User: The target is a bacterial hemerythrin.

Target sequence: MTGIDLMISEHDLIERMLKVMRQASLKLVNSGEINYDDFYAMADFVKVYADEHHHAKEEKILFNRMVEELGETGRVIITHGMLVEHDLGRLHMAELKNALQMHREGTREAVIDVVASAVGYANLLSRHIDKENKMVYTYAQRGLCAQTLAQVDEACEAFEKVQAQKGVQQHYSELVAALEDKYSQ

Starting minibinder: MTLEELKKMSDDELDAYLDENVFPELEKKVKEEASKIFTEEEVKELIELAQDFKSNYLFYIRNQ

A model of the two together, with the target as the first chain:
Amino acid sequence: MTGIDLMISEHDLIERMLKVMRQASLKLVNSGEINYDDFYAMADFVKVYADEHHHAKEEKILFNRMVEELGETGRVIITHGMLVEHDLGRLHMAELKNALQMHREGTREAVIDVVASAVGYANLLSRHIDKENKMVYTYAQRGLCAQTLAQVDEACEAFEKVQAQKGVQQHYSELVAALEDKYSQ
Amino acid sequence: MTLEELKKMSDDELDAYLDENVFPELEKKVKEEASKIFTEEEVKELIELAQDFKSNYLFYIRNQ
Repeated sequence: MTGIDLMISEHDLIERMLKVMRQASLKLVNSGEINYDDFYAMADFVKVYADEHHHAKEEKILFNRMVEELGETGRVIITHGMLVEHDLGRLHMAELKNALQMHREGTREAVIDVVASAVGYANLLSRHIDKENKMVYTYAQRGLCAQTLAQVDEACEAFEKVQAQKGVQQHYSELVAALEDKYSQ
Repeated sequence: MTLEELKKMSDDELDAYLDENVFPELEKKVKEEASKIFTEEEVKELIELAQDFKSNYLFYIRNQ
């Protein structure tokens, strides 16, 4: 499995969680009740799996090579596009965590910000993933030389081994499955 | 120009800077460089992606 094929497969797990976030937000809208543990678990998935695991590989391994080797187009797509969208995702998650805290402390209108932040992240990330799968990764696959792609593959494999020793992939795959069972029914 | 310098600009200065120095360069470079790798249709899609970045970028700068 190439490093890019691996990153695409990680998008599938992330998109499953984005659907869960929408479903949990809909249930919140209908019931008026926040399951804090579930929203904190979603935020933890986003921080550790989507950001520290998946986006870190992109930023440190693939995107760095695109910036160095794919001219002004590569530089602008990454620095003004993809990295900005990663940071906007981080902003949505900071807003979600703050809204959850405020609501727990008695600020009732913070429920609006819980829904807005969770759904805002899901919408941003769904469009972001589509851009990466269809355009950004394709540009990298066609534009980077075979030696660079082999180096990306090797670095991704090494990153995966370190994360597997921490149980990251297994833990978050199980979390997504558990929350899917809870919210799809 | 650095992110810290952009953050210090007034709204009018930032809008003018981006319109004059960042986004026209992006479209020009995408047309020149990407046509060597992408089909004409793929280049059009990539240009649309790049143009979507403008509002995200303004929002990002203001929320730093």

Model: The structures and binding changes discussed here all come from computational predictions, not measurements.

User: What does V30R+F38Y do to the binder?

Model: Binder V30 rests on target T73, and the loop residue F38 lies against target M135, T138, Y139 and R142. The candidate ranks far worse. It has no reliable placement on the target, so any reason is a guess: the long, charged arginine or the added hydroxyl may fit poorly. The starting design remains the baseline.

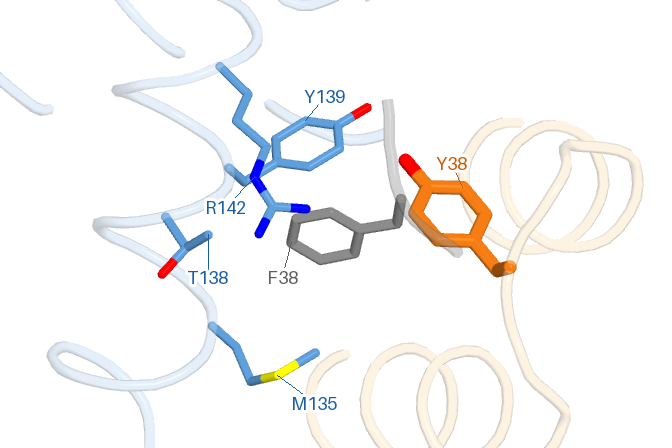
F38Y laid onto the starting pose near M135, T138, Y139 and R142, with the old side chain gray, the new one orange and target residues blue. The close-ups each come from a single predicted structure, whose polar contacts are dashed; the text goes by what most predictions agree on, which may be fewer bonds.

User: What about E42Y+L46W?

Model: Binder E42 forms a salt bridge with target R142, while L46 touches target I77 and M135. This pair is predicted to impair binding and is dropped. The pose is uncertain, but tyrosine cannot supply the bridge's negative charge, which may contribute.

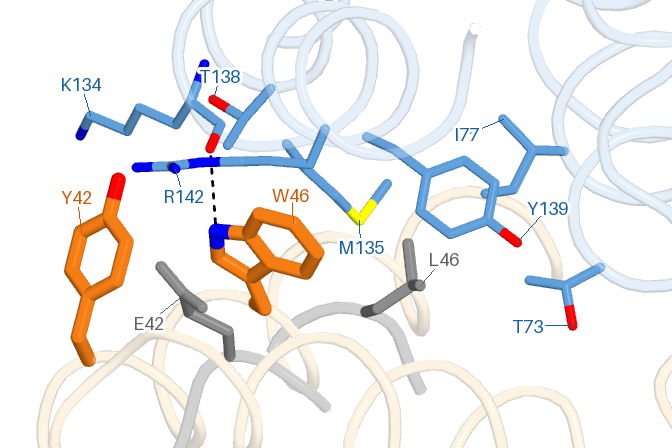
E42Y+L46W near target I77, M135, Y139 and R142.

User: And L46I+L49A?

Model: Both binder leucines touch target M135, with L46 also reaching I77 and L49 reaching K131. The candidate ranks worse than the baseline. I46 loses I77 and A49 loses M135. Binder D52 gains a salt bridge to target R127, but that apparently cannot offset the thinner hydrophobic packing.

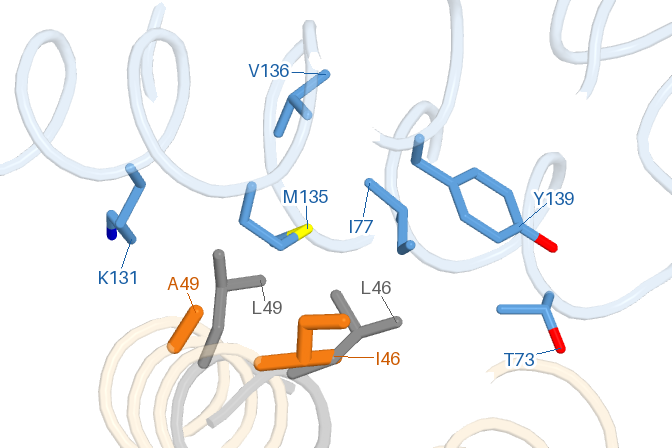
L46I+L49A near target I77, K131 and M135.

User: How does E33D+E42Q fare?

Model: Binder E33 lies against target G71, E72 and T73, hydrogen bonding to the backbone of the latter two and to the T73 side chain. E42 pairs with target R142. Predicted binding is much weaker, so the baseline stays. No dependable pose emerges, but aspartate may fall short of those partners, and glutamine removes the charge facing R142.

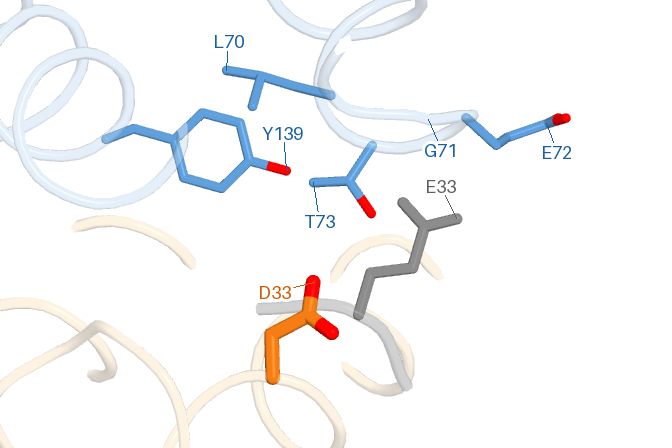
E33D near target G71, E72 and T73.

User: What happens with N56S+Y60E?

Model: Binder N56 hydrogen bonds to target E85 and touches V84 and L88, and Y60 also sits on V84. The ranking is about the same, and neither substitution is kept. S56 retains only V84, while E60 hydrogen bonds to target H80, possibly balancing the losses.

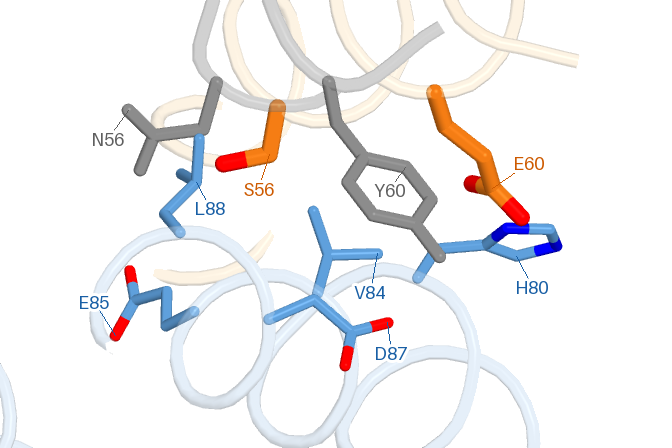
N56S+Y60E near target H80, V84, E85 and L88.

User: Suppose the substitutions are F38Y+L49H?

Model: Binder F38 covers target M135, T138, Y139 and R142, and L49 lies on K131 and M135. The candidate is predicted to bind more weakly and is set aside. Its placement is doubtful. Both candidates carrying F38Y lose ground, hinting that the hydroxyl is unwelcome, though a polar histidine beside M135 could also hurt.

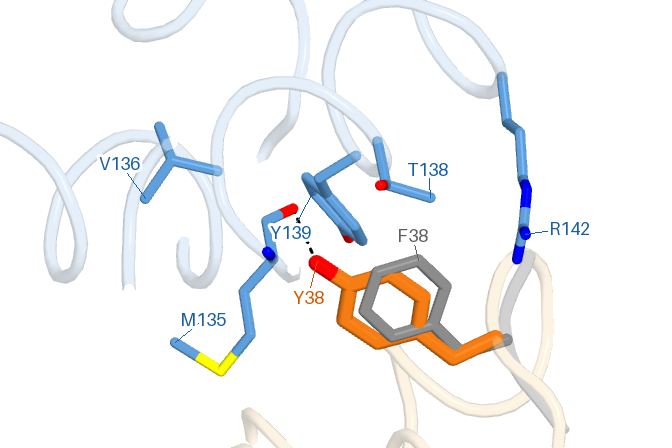
F38Y near target M135, T138, Y139 and R142.

User: What comes of E42D+N56H?

Model: Binder E42 bridges to target R142, and N56 meets V84, E85 and L88. Together these rank worse, leaving the baseline in place. D42 keeps the salt bridge, and H56 keeps L88 and the E85 hydrogen bond but loses V84. Such small differences do not clearly explain the result.

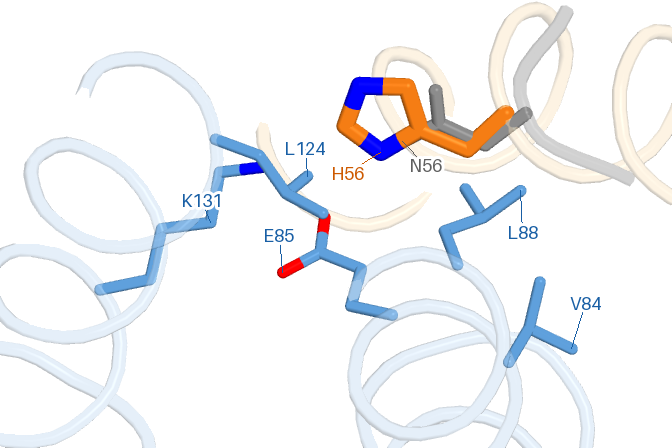
N56H near target V84, E85 and L88.

User: And E45D+Y57M?

Model: Binder E45 touches target M135, and Y57 leans on H80. Predicted binding is essentially unchanged, so the baseline holds. Both replacements keep those contacts, suggesting that H80 does not need an aromatic partner at 57.

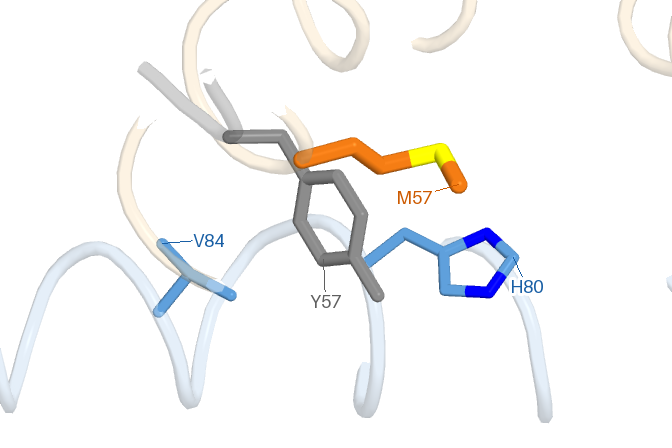
Y57M near target H80 and V84.

User: What about E33I+E45H?

Model: Binder E33 makes the hydrogen bonds to target E72 and T73, while E45 rests against M135. This candidate ranks far below the baseline. The model cannot settle on a pose, but isoleucine's side chain cannot hydrogen bond. The large losses with both E33D and E33I suggest that glutamate's reach and polarity matter, although neither is tested alone.

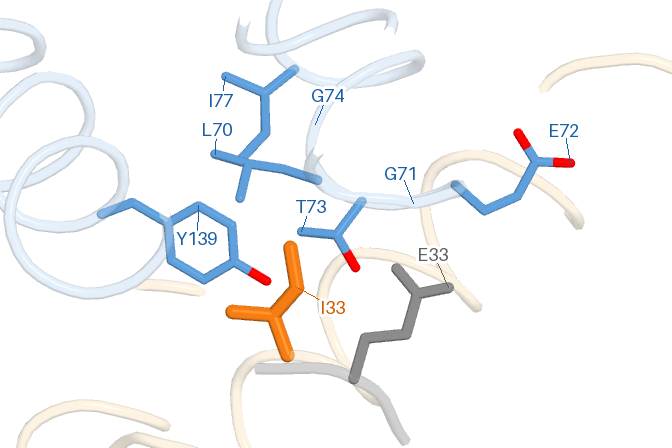
E33I laid onto the starting pose near target G71, E72 and T73.

User: How does E25N+F59Y compare?

Model: Binder E25 sits in a loop with no lasting target contact, and F59 touches target L88 and L91. The pair is predicted to improve binding and becomes the baseline. N25 also stays clear of the target, and Y59 keeps only L88. Elsewhere, binder F23 gains target V76 and H80 as Y57 leaves H80. That repacking may explain the gain, but neither substitution can be credited alone.

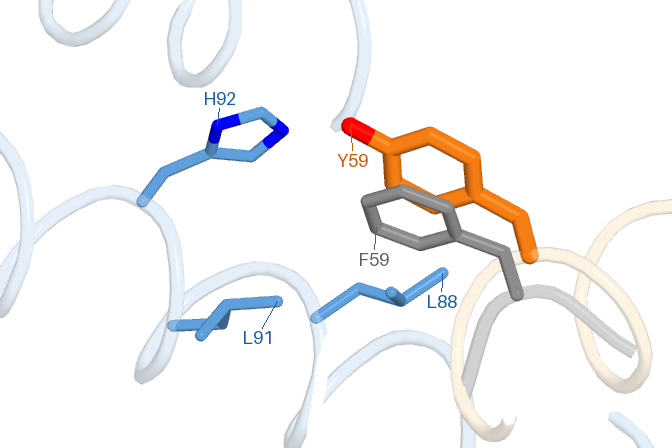
F59Y near target L88, L91 and H92.

User: What does V22I+L46W do?

Model: Binder V22 touches target H80, and L46 now lies against I77, M135 and Y139. The candidate ranks better, and both substitutions carry forward. I22 and W46 keep the same partners, plausibly covering them more fully, and the backbone of binder I37 gains a hydrogen bond to target R142. Tryptophan evidently can fit here, so the earlier E42Y+L46W loss may reflect E42Y or the different background.

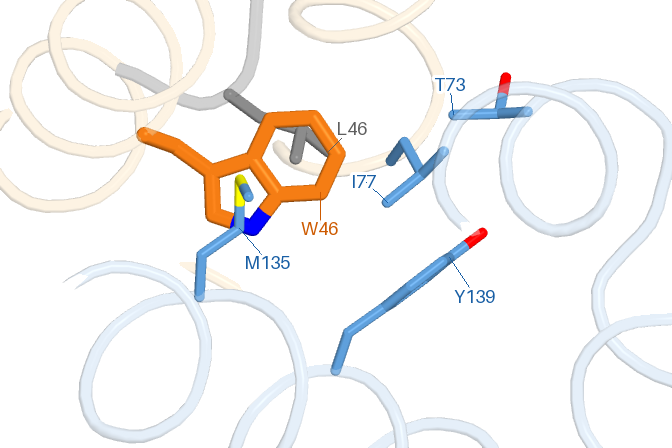
L46W near target I77, M135 and Y139.

User: And L49I+N63S?

Model: Binder L49 spans target K131, K134 and M135, while N63 only grazes L91. Weaker binding is predicted, and the baseline stays. I49 loses K134, and S63 remains marginal. Branching closer to the backbone may shorten the reach at 49.

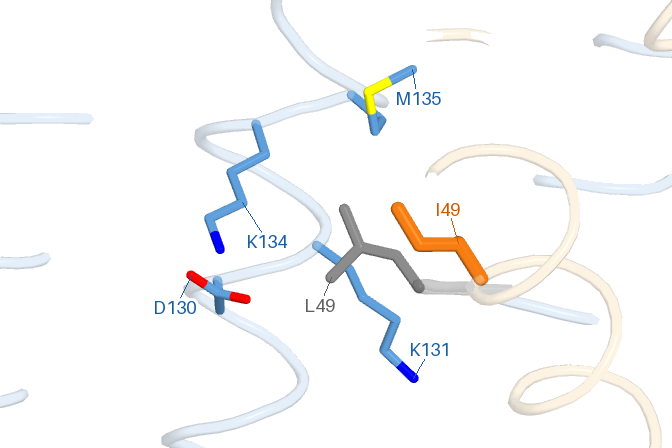
L49I near target K131, K134 and M135.

User: What happens with I22Q+L26V?

Model: Binder I22 rests on target H80, and L26 just brushes V76. The candidate ranks far worse and is dropped. Q22 hydrogen bonds to H80 and V26 touches V76, so the contacts do not explain a loss this large. Nonpolar packing at 22 may matter, or the binder's own fold may suffer.

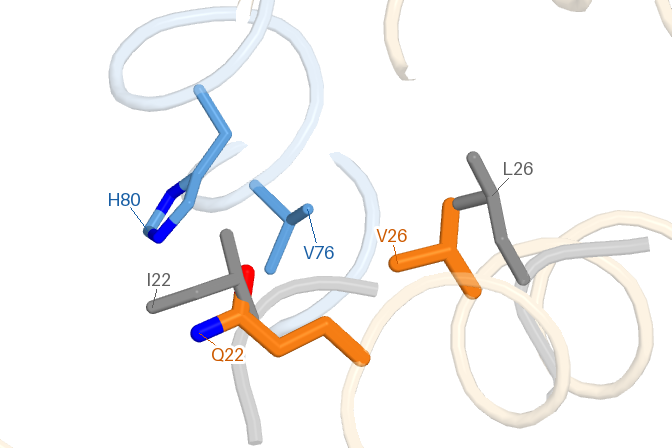
I22Q+L26V near target V76 and H80.

User: How about F53V+Y60T?

Model: Binder F53 nestles among target I77, G81, M82, K131 and M135, and Y60 covers V84, D87 and L88. This pair is predicted to impair binding greatly, so the baseline holds. V53 reaches only I77 and H80, and T60 scarcely meets V84 and L88. Small side chains probably leave gaps, especially beside G81, whose lack of a side chain makes room for a ring.

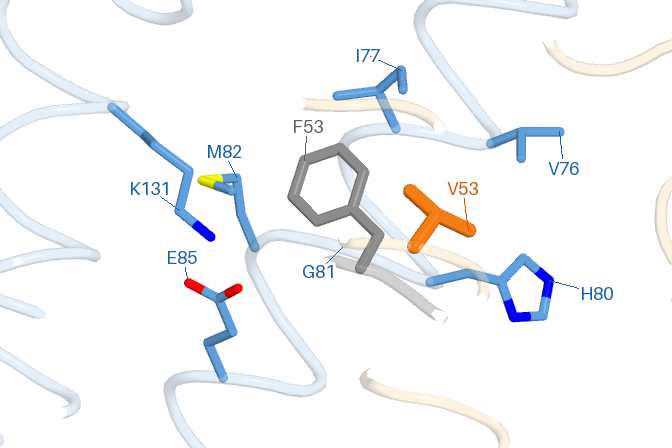
F53V near target I77, H80, G81, M82 and K131.

User: What comes of E45K+L49Y?

Model: Binder E45 now forms a salt bridge with target K134, and L49 touches K131, K134 and M135. The result ranks worse and is not kept. Y49 retains those partners and adds a hydrogen bond to target D130, but K45 loses the bridge. Placing a positive charge near target lysines may outweigh the added contact.

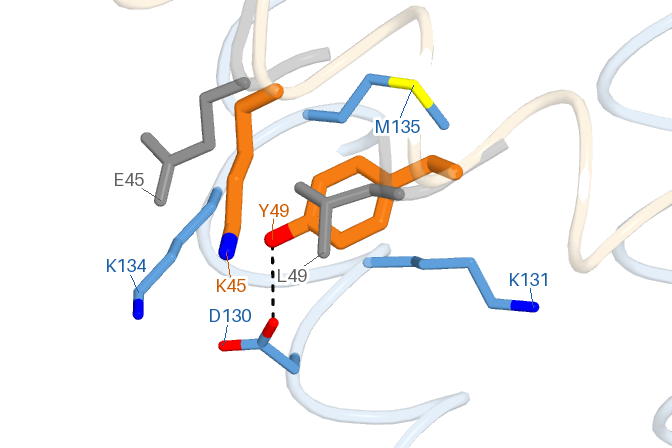
E45K+L49Y near target D130, K131, K134 and M135.

User: And V30I+F38L?

Model: Binder V30 lightly touches target T73, while F38 lies against T138, Y139 and R142. The candidate is predicted to bind more tightly and becomes the baseline. I30 remains marginal, and L38 keeps only R142. Binder W46, however, trades target I77 for T138 and a hydrogen bond to the K134 backbone. The smaller leucine may give the tryptophan room to settle, though its effect is not isolated.

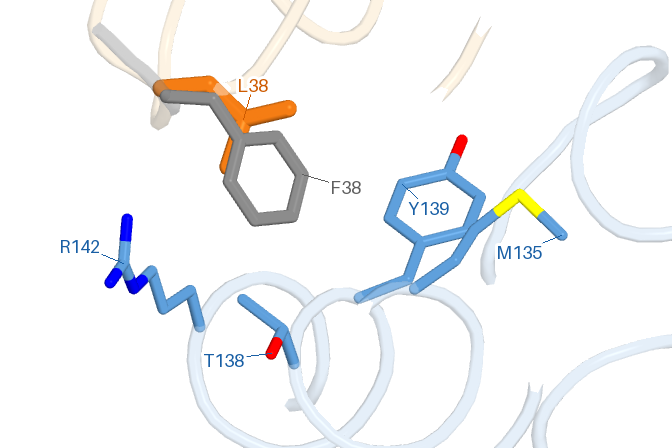
F38L near target M135, T138, Y139 and R142.

User: What does W46L+N56S do?

Model: Binder W46 hydrogen bonds to the target K134 backbone and covers M135, T138 and Y139. N56 hydrogen bonds to E85 and touches L88. This candidate ranks worse, so the baseline stays. L46 holds only M135, and S56 keeps E85 but loses L88. Since N56S was part of a neutral pair earlier, losing the tryptophan is the likelier cause.

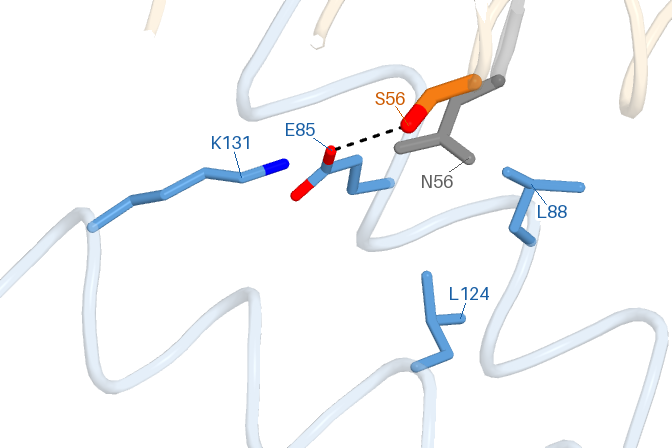
N56S near target E85 and L88.

User: Which design is best overall?

Model: The one carrying V22I+E25N+V30I+F38L+L46W+F59Y ranks far better than the start, and its interface is predicted with confidence.

Final sequence: MTLEELKKMSDDELDAYLDENIFPNLEKKIKEEASKILTEEEVKEWIELAQDFKSNYLYYIRNQ

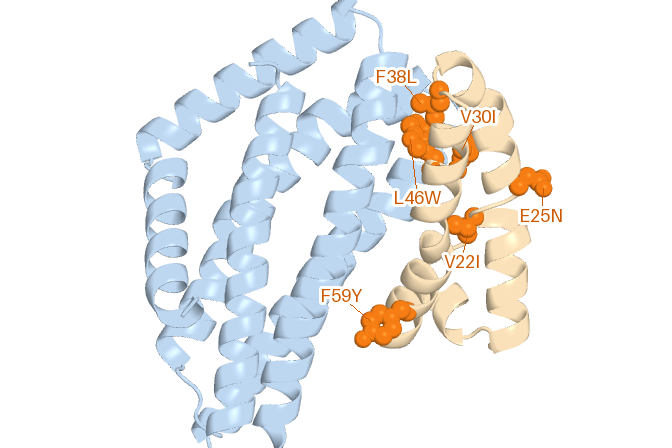
The final complex, with the target pale blue, the binder pale orange and side chains that differ from the start as orange spheres.

User: What does this target want from a binder?

Model: The predictions favor large hydrophobic side chains along the binder's fourth helix: F53 against target I77, G81, M82 and M135, and W46 over M135, T138 and Y139, with the modest L38 beside it. Leucine suits 49, against target K131 and K134. Binder I22 and F23 cover target H80, while Y59 and Y60 meet L88.

Around that packing, the favored polar contacts are binder E33 to target T73, N56 to E85, E42 to R142, and D52 to R127 and K131.

Every substitution is tested in a pair, so the cautions are inferences. The predictions argue against replacing E33, removing the charge at 42, shrinking 46 or 53, and placing glutamine at 22, tyrosine at 38 or lysine at 45.